The target is a bacterial [ribosomal protein bS18]-alanine N-acetyltransferase.

Target sequence: MDKLVIRDMGEEDILEVVNIEQVSFSTPWSEQSFLRELYRKYSIMKVAVFRDKIIGYICADYKFHEACILNLAVHPDYRRRGVATILMNNVINELKNRGCVFLYLKVRFSNTGAKEFYKRFGFKTESIRKKYYSNPDEDALVMMGRL

Starting antibody Fv, with heavy (HC) and light (LC) chains each numbered sequentially: VH: EVQLQQSGAELVKPGASVKLSCTASGFTFLASVIHWVKQRPEQGLEWIGRILIQLGSIKYDPKFQGKATITADTSSNTAYLQLSSLTSEDTAVYYCARLSHSYYWGQGTTLTVSS VL: DIVLTQSQKFMSTSVGDRVSVTCKASQNVNSRLAWYQQKPGQSPKALIYSASLRASGVPDRFTGSGSGTDFTLTISNVQSEDLAEYFCQQSASLPLTFGGGTKLEIK

Predicted complex (target, then binder):
């Protein structure tokens, strides 16, 4: 992806981000959830921009030596072109620079594609959270990677 | 192509109010965030507040609570800054701006408060 | 409120030189820092956003670096038209705040 730019998310991005969120998840974050996370202390909120269009985003937080990927999505028309990998690498590099050692995330138990994606980054299943997701009700896999 | 056209210079008396305008073109106003910034010589730039146009959500710097009122009219693609109970401390240049990924500033409106 | 400190109020340089303008934040802003140029009688113009990304139309002699609390705007091969005041601005927390500015003079 030539001319792909990863930059900080801003308030003007939220509408495009929510549009991707709503077609990507059965329980999408609200506009207000993104605004709240944008200003949360120790948050990392990034967008992937291609030809002035937001085509993906990643949201993370961190505390001391631990961090969590809270949300990651790519616009349906731009999937399988390495955008999620570029977003992940950008955030991982920033977290390493801040001294984070452990990175956690949650995925739906049934989401084989996301599990395979995160395994390529060295994430392994850490635990299971019963009925963490809804619509439909589903367990979450908690995965962990060492930075 | 992006433009933020601000209203002209104002000369007003202490204690009065003034309403400054900022008309947008070249982008989707409804999907934007408009900020207001005050600039005085030697005091630099001060953020007054912003409005998320679609939500109608407004935030102010606490220093400007009660002094500033931000509004917008989506039918005219215009944002407004009203300043009340004017004093000499309100003499400044006032900018409307986009302060996110589309960094663009209006030309500024000079407000002079003089008895 | 996050305070942005530009310790150098004035800097003097010559055409062709390299100059660095610094900005220190009172708390972590990650990479949510922008740099502006303001020439006399003009409105501010964005140079750098997200700490290191150049705004559209900005010459590559302007570079931004840093993260967290310590940030630098570097102007390589300074040109006479670079006579201006330079401000940093953070967008990590409301209220948005600006540095006090650094006036660059060209000898």
């Amino acid at each position: 992806m030539d001319k792909l730019v990863i930059r900080d998310m801003g308030e003007e991005d939220i509408l495009e981000v929510v549009n991707i969120e709503q077609v990507s998840f059965s329980t999408p974050w609200s506009e207000q959830s993104f605004l709240r996370e944008l200003y949360r202390k120790y948050s990392i909120m990034k967008v992937a921009v291609f030809r002035d269009k937001i085509i993906g985003y990643i949201c993370a937080d961190y505390k001391f030596h631990e961090a969590c990927i809270l949300n990651l999505a790519v616009h349906p028309d731009y999937r399988r072109r390495g955008v999620a990998t570029i977003l992940m690498n950008n955030v991982i590099n920033e977290l390493k620079n801040r001294g984070c050692v452990f990175l956690y995330l949650k995925v739906r138990f049934s989401n084989t594609g996301a599990k395979e994606f995160y395994k390529r980054f060295g994430f392994k299943t850490e635990s299971i959270r019963k009925k963490y997701y809804s619509n439909p009700d589903e367990d979450a896999l908690v995965m962990m990677g060492r930075l | 192509e992006v433009q933020l056209q601000q209203s002209g210079a104002e000369l007003v008396k202490p204690g009065a109010s003034v309403k400054l305008s900022c008309t947008a073109s070249g982008f989707t106003f409804l999907a934007s965030v408009i900020h207001w910034v005050k600039q005085r010589p030697e005091q630099g730039l001060e953020w007054i507040g912003r409005i998320l146009i679609q939500l109608g959500s407004i935030k102010y710097d606490p220093k400007f609570q009660g002094k500033a009122t931000i509004t917008a009219d989506t039918s005219s693609n215009t944002a407004y800054l009203q300043l009340s109970s004017l004093t000499s401390e309100d003499t400044a240049v006032y900018y409307c701006a986009r302060l996110s990924h589309s960094y663009y500033w209006g030309q500024g409106t000079t407000l002079t408060v003089s008895s | 409120d996050i305070v942005l400190t530009q310790s150098q109020k004035f800097m003097s340089t010559s055409v062709g030189d390299r100059v660095s303008v610094t900005c220190k934040a009172s708390q972590n802003v990650n990479s949510r820092l922008a740099w502006y140029q303001q020439k006399p009688g003009q409105s501010p113009k964005a140079l750098i956003y997200s700490a290191s990304l150049r705004a559209s139309g900005v010459p590559d002699r302007f570079t931004g670096s840093g993260s967290g609390t310590d940030f630098t705007l570097t102007i390589s091969n300074v040109q006479s038209e670079d006579l201006a005041e330079y401000f940093c601005q953070q967008s990590a927390s409301l209220p948005l705040t600006f540095g006090g500015g650094t006036k660059l003079e060209i000898k």

All structures and effects on binding described here are computed predictions, not measurements.

## Trial 1

Problem: What does HC V33R+L52W, in CDR-H1 and CDR-H2, do to the starting design?

Solution: Predicted binding is greatly reduced, so the starting design remains the parent sequence. HC Val33 lies against target Glu11 and Glu12, and HC Leu52 against target Leu35. The variant cannot be placed reliably on the target, perhaps because the larger side chains do not fit.

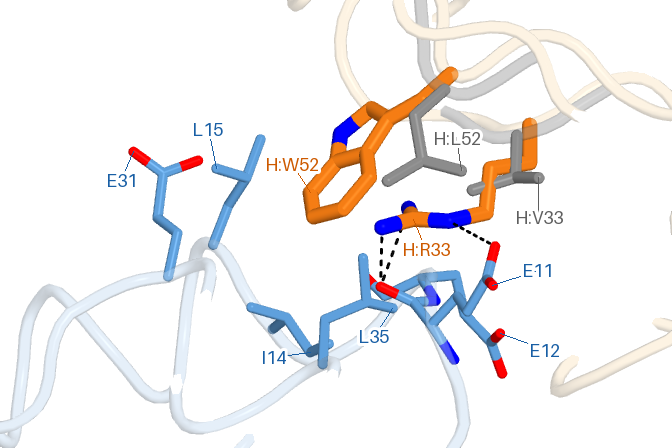
HC V33R+L52W near target Glu11, Glu12 and Leu35, with old side chains gray, new ones orange and target residues blue. Throughout, dashed lines are the polar contacts of just the one model drawn; only those that persist from model to model count as bonds in the text.

## Trial 2

Problem: How does HC S32H + LC S91I, enlarging serines in CDR-H1 and CDR-L3, fare?

Solution: It scores far below the parent sequence and is dropped. HC His32 finds no stable partner, and LC Ile91 only grazes target Tyr39, as serine does. The damage may be indirect: target Glu12 loses its salt bridge with HC Arg98 and its hydrogen bond with the HC Val33 backbone.

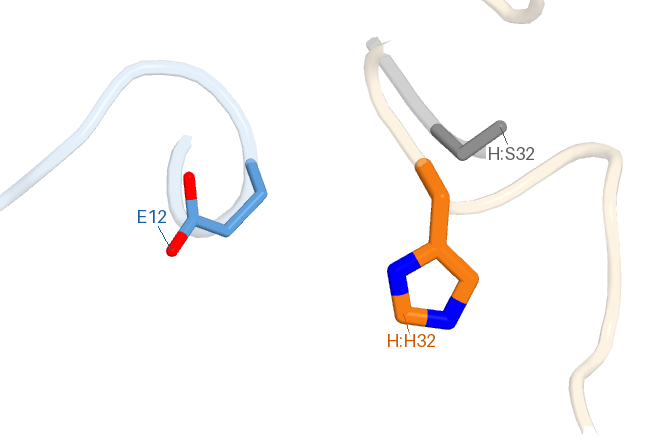
HC S32H beside target Glu12.

## Trial 3

Problem: What follows from LC S31R+S93W, in CDR-L1 and CDR-L3?

Solution: The pair is predicted to be strongly deleterious and is discarded. LC Ser31 hydrogen-bonds to target Asp8 and Lys46, while LC Ser93 skims target Tyr39. Arginine may be too long to replace those bonds, but the modelled complex is too uncertain to tell.

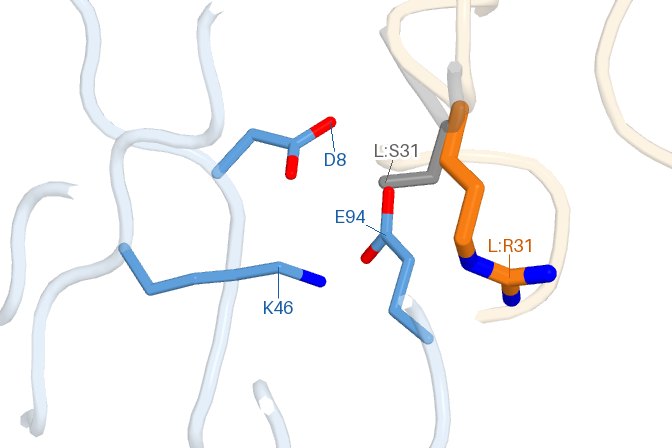
LC S31R with target Asp8, Lys46 and Glu94.

## Trial 4

Problem: How does HC S32A+R50H + LC S31Q, spanning CDR-H1, CDR-H2 and CDR-L1, compare?

Solution: It scores far below the parent sequence, which stands. No dependable binding mode emerges. HC Arg50 forms a salt bridge with target Glu11 that a shorter, mostly neutral histidine is unlikely to keep, though disturbing the hydrogen bonds of LC Ser31 could also matter.

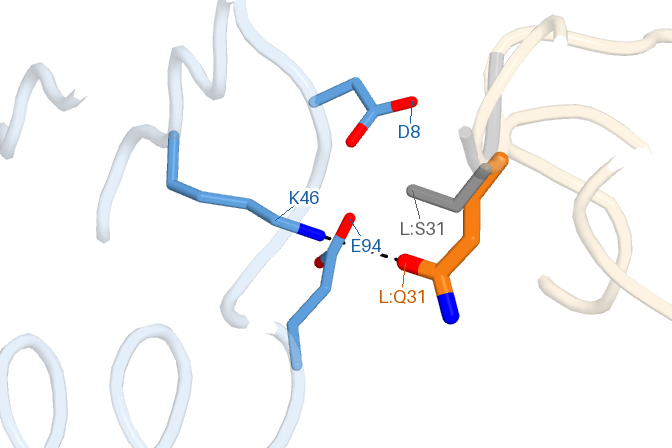
LC S31Q with target Asp8, Lys46 and Glu94.

## Trial 5

Problem: What is the effect of HC L52V + LC S93T, in CDR-H2 and CDR-L3?

Solution: Predicted binding is sharply reduced, and neither change is kept. Valine may be too short to reach target Leu35 as HC Leu52 does. With the antibody's placement unresolved, a cost from LC Thr93 cannot be excluded.

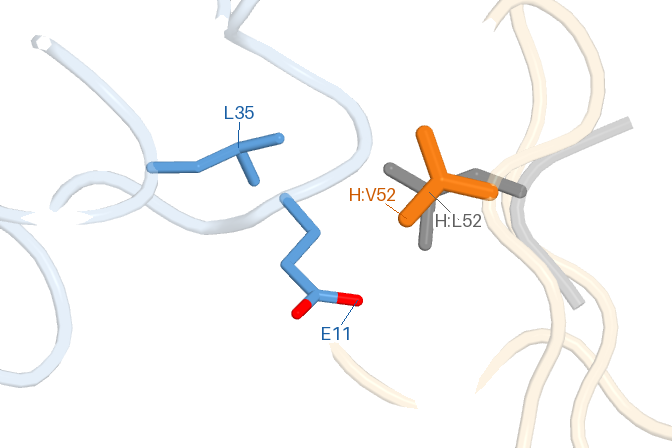
HC L52V near target Glu11 and Leu35.

## Trial 6

Problem: What happens with HC Q54L+S100N, in CDR-H2 and CDR-H3?

Solution: Predicted binding is essentially unchanged, so the parent sequence stays. HC Leu54 rests on target Leu15 as glutamine does, and HC Asn100 adds a hydrogen bond to target Glu12. Losses may offset this gain: that glutamate gives up its bonds to HC Val33 and HC Arg98, and LC Asn28 releases target Tyr62.

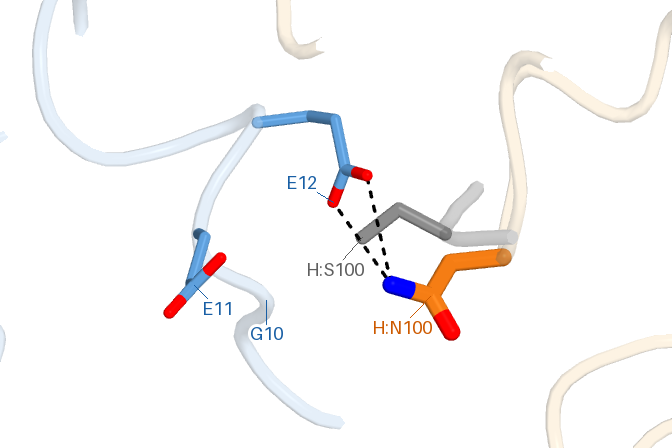
HC S100N alongside target Gly10, Glu11 and Glu12.

## Trial 7

Problem: Where does LC Y49F+L94D, in the framework and CDR-L3, leave the design?

Solution: It scores far below the parent sequence and is set aside. LC Tyr49 leans on target Arg7, and LC Leu94 on target Tyr39. The new contacts cannot be read reliably, but a charged aspartate is plausibly a poor substitute for leucine against an aromatic ring.

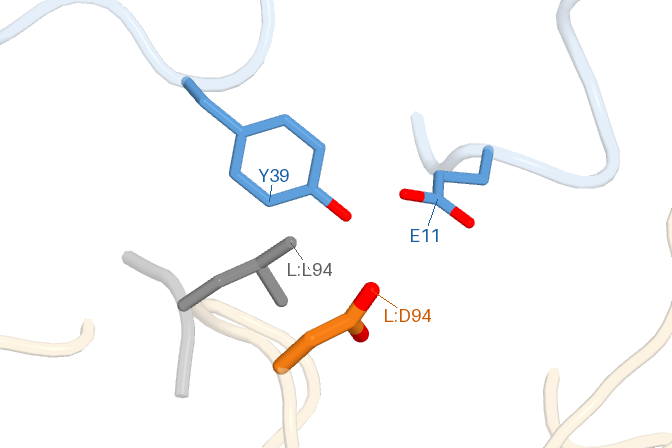
LC L94D with target Glu11 and Tyr39.

## Trial 8

Problem: What comes of HC A31K+Q54Y+S102R, one change in each heavy-chain CDR?

Solution: Predicted binding is improved, and this becomes the parent sequence. HC Lys31 settles against target Leu15, which alanine hardly reaches, and HC Tyr54 keeps glutamine's contact with the same leucine. HC Arg102 only brushes target Glu12, and LC Asn28 loses its hydrogen bond to target Arg98. Lysine's hydrocarbon stem and tyrosine's ring may cover the leucine better, though no change is tested alone.

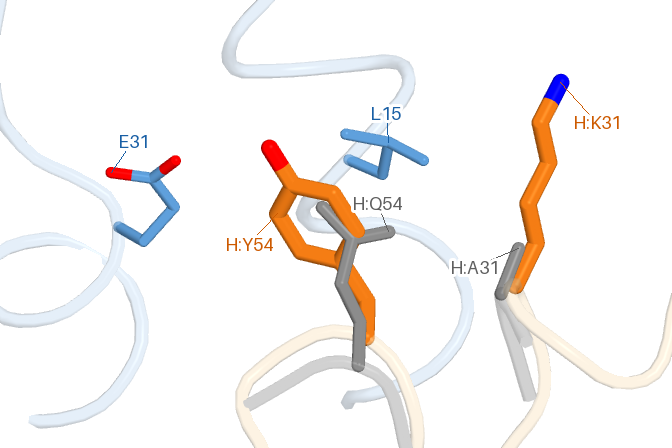
HC A31K+Q54Y near target Leu15 and Glu31.

## Trial 9

Problem: How does the design respond to LC S91P+S93R in CDR-L3?

Solution: The pair is predicted to be neutral and is not adopted. Both serines make only glancing contact with target Tyr39, as does LC Pro91. LC Arg93 approaches the similarly charged target Lys41 with no evident net cost.

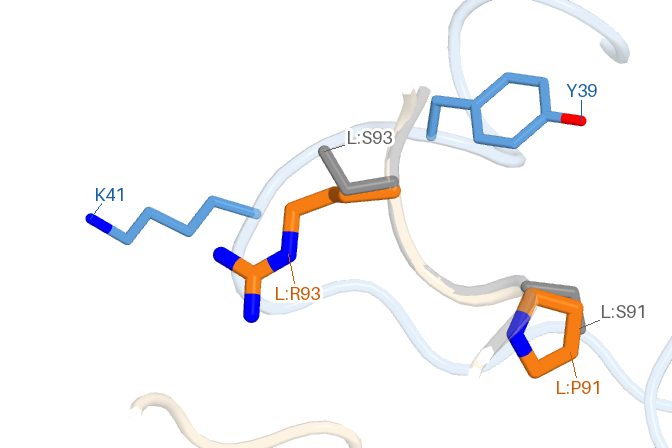
LC S91P+S93R beside target Tyr39 and Lys41.

## Trial 10

Problem: What results when HC R98T+H101D makes CDR-H3 more negative?

Solution: Predicted binding is reduced, and the parent sequence holds. HC Asp101 trades histidine's hydrogen bond to target Arg7 for a salt bridge, but sits near the acidic target Asp13. HC Thr98 forfeits arginine's salt bridge to target Glu12, and hydrogen bonds from HC Val33, LC Ser31 and LC Ser50 disappear. The new bridge apparently cannot repay these costs.

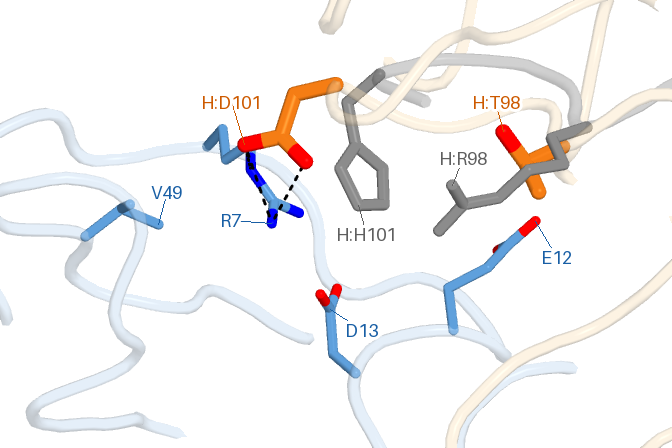
HC R98T+H101D with target Arg7, Glu12 and Asp13.

## Trial 11

Problem: How does HC R50K + LC Q27D+R32F, in CDR-H2 and CDR-L1, perform?

Solution: The set is predicted to be strongly deleterious and is dropped. HC Lys50 preserves the salt bridge to target Glu11, and LC Asp27 remains peripheral. LC Phe32 still meets target Asp8 but loses arginine's contact with target Leu38, including a backbone hydrogen bond that its ring cannot donate. LC Asn28 and LC Asn30 also lose hydrogen bonds, suggesting a loosened CDR-L1.

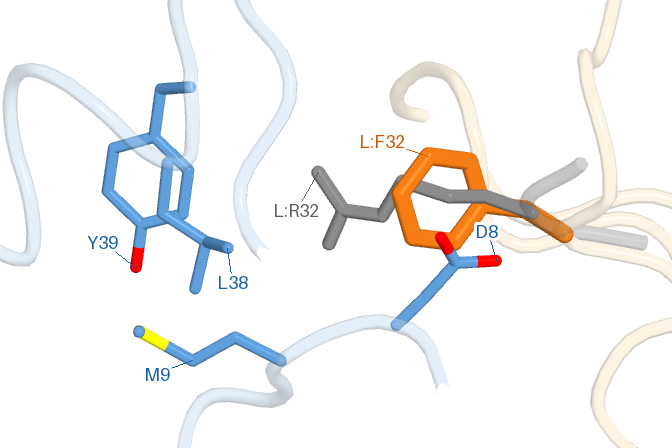
LC R32F among target Asp8, Leu38 and Tyr39.

## Trial 12

Problem: HC V33I + LC N30Q adds one carbon each in CDR-H1 and CDR-L1; what is the result?

Solution: The variant scores above the parent sequence and replaces it. HC Ile33 stays against target Glu11 and Glu12, without valine's backbone hydrogen bond. LC Gln30 keeps the bond to the target Ser43 backbone but lets go of target Tyr62 and Arg98.

Elsewhere, HC His101 gains contact with target Glu12 and LC Ser50 with target Arg7, while LC Ser31 now bonds to target Asp8 through its backbone. HC Arg50 and LC Asn28 lose some contact. These mixed shifts do not clearly explain the gain.

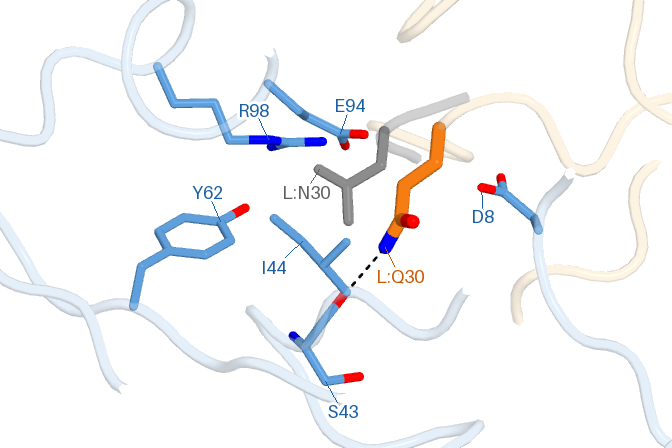
LC N30Q with target Ser43, Tyr62 and Arg98.

## Trial 13

Problem: What does HC S100G + LC S50L+S91E do, across CDR-H3, CDR-L2 and CDR-L3?

Solution: Predicted binding is greatly reduced, and all three are discarded. Of these serines, only LC Ser50 makes substantial contact, with target Arg7. Leucine could crowd that spot, but there is no trustworthy model of the complex to check.

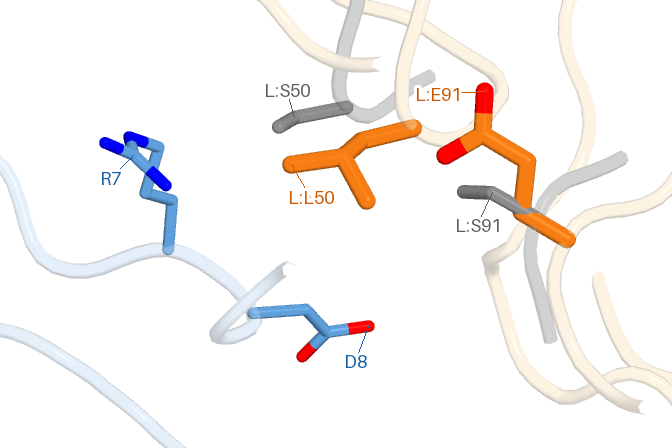
LC S50L+S91E with target Arg7 and Asp8.

## Trial 14

Problem: How does HC L52V + LC Q30R, in CDR-H2 and CDR-L1, turn out?

Solution: It scores below the parent sequence and is not kept. HC Val52 loses leucine's contact with target Leu35, supporting the reading of trial 5. LC Arg30 bonds to the backbone of target Lys41 as well as Ser43, but brings positive charge near target Arg98. Either change could be responsible.

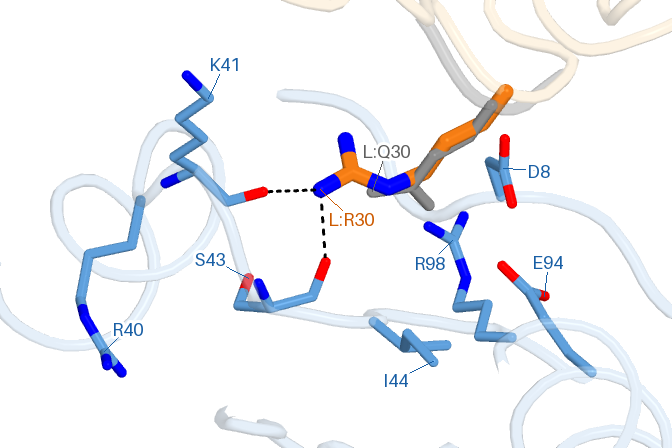
LC Q30R near target Lys41, Ser43 and Arg98.

## Trial 15

Problem: What is the outcome of HC L99Y + LC S50A, in CDR-H3 and CDR-L2?

Solution: The pair is predicted to be deleterious, leaving the parent sequence in place. Little differs locally: HC Tyr99 hardly reaches target Glu12, and LC Ala50 still meets target Arg7. However, HC His101 and HC Arg102 lose contact with target Glu12, which may reflect a shifted CDR-H3.

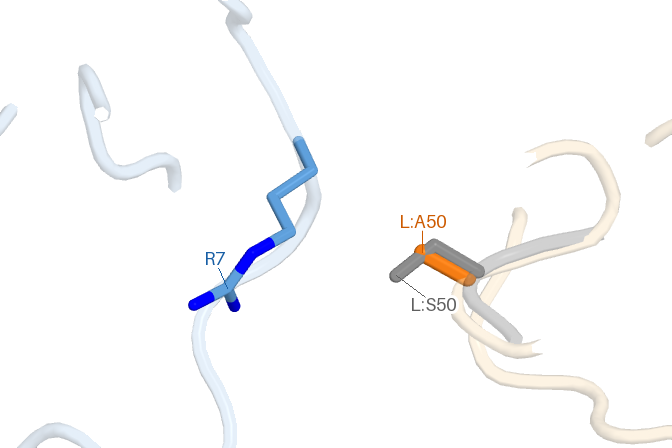
LC S50A beside target Arg7.

## Trial 16

Problem: How does HC S100V + LC N28R+Y49F, in CDR-H3, CDR-L1 and the framework, compare?

Solution: Predicted binding is sharply reduced, so the set is dropped. All three original residues are marginal contacts in this parent sequence. LC Phe49 remains so, HC Val100 has no lasting partner, and LC Arg28 lies near target Arg98. Repulsion there may contribute to the loss, which occurs despite a new salt bridge from HC Arg102 to target Glu12.

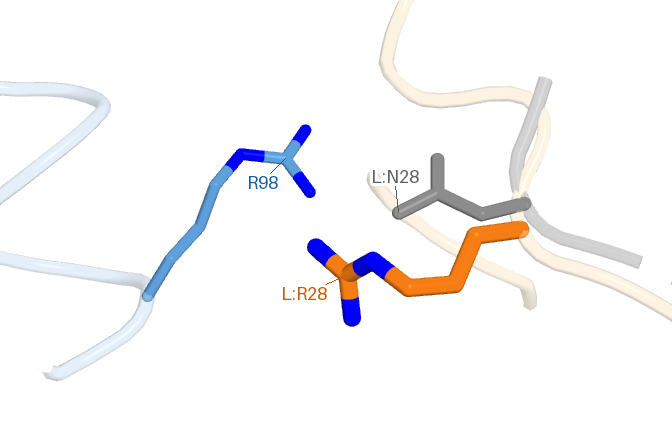
LC N28R with target Arg98.

## Trial 17

Problem: What happens with HC L52I + LC A92R, in CDR-H2 and CDR-L3?

Solution: The pair is predicted to be beneficial and is kept. HC Ile52 maintains the contact with target Leu35. Where LC Ala92 only skims the surface, arginine hydrogen-bonds to the backbone of target Leu38 and Arg40. Its reach and hydrogen-bond donors offer a likely explanation, although the isoleucine may contribute too.

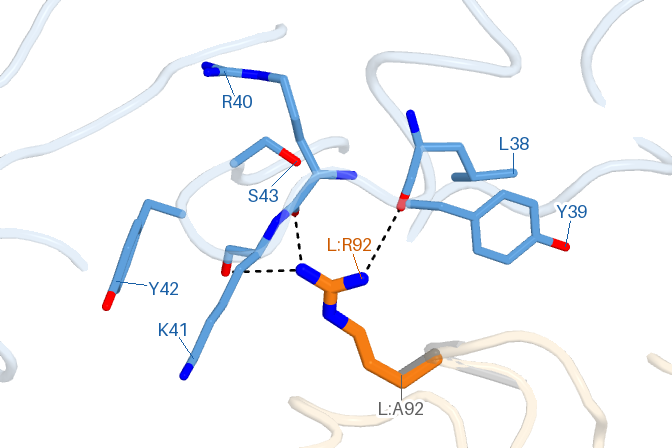
LC A92R alongside target Leu38, Tyr39 and Arg40.

## The resulting design

The best design carries HC A31K+V33I+L52I+Q54Y+S102R + LC N30Q+A92R. It scores far above the start, and its interface is predicted with confidence.

Final sequence: VH: EVQLQQSGAELVKPGASVKLSCTASGFTFLKSIIHWVKQRPEQGLEWIGRIIIYLGSIKYDPKFQGKATITADTSSNTAYLQLSSLTSEDTAVYYCARLSHRYYWGQGTTLTVSS VL: DIVLTQSQKFMSTSVGDRVSVTCKASQNVQSRLAWYQQKPGQSPKALIYSASLRASGVPDRFTGSGSGTDFTLTISNVQSEDLAEYFCQQSRSLPLTFGGGTKLEIK

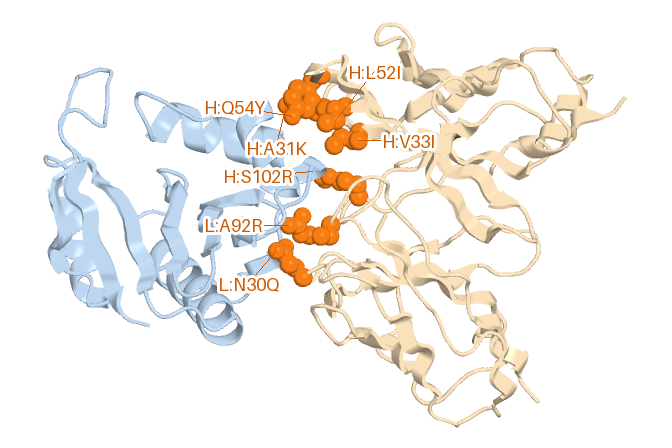
The final complex, with the target pale blue, the binder pale orange and side chains that differ from the start as orange spheres.

## What the predictions favor

On the heavy chain, the predictions favor positive side chains at HC 50 and HC 98 to pair with target Glu11 and Glu12, supported by an aliphatic residue at HC 33 and by HC His101 and HC Arg102. Target Leu35 suits leucine or isoleucine at HC 52, while target Leu15 suits side chains with ample nonpolar surface, such as HC Lys31 and HC Tyr54.

On the light chain, they favor long hydrogen-bond donors that reach the target backbone at Leu38, Arg40 and Ser43, as supplied by LC Gln30, LC Arg32 and LC Arg92. The best design also retains LC Ser31 by target Asp8, LC Ser50 by target Arg7 and the hydrophobic LC Leu94 on target Tyr39.

The predictions argue against valine at HC 52, very bulky residues at HC 33 and HC 52 together, aspartate at LC 94, and arginine at LC 28 or LC 30 near target Arg98. A new salt bridge does not guarantee better predicted binding. Because every trial combines changes, these preferences for individual positions remain inferences.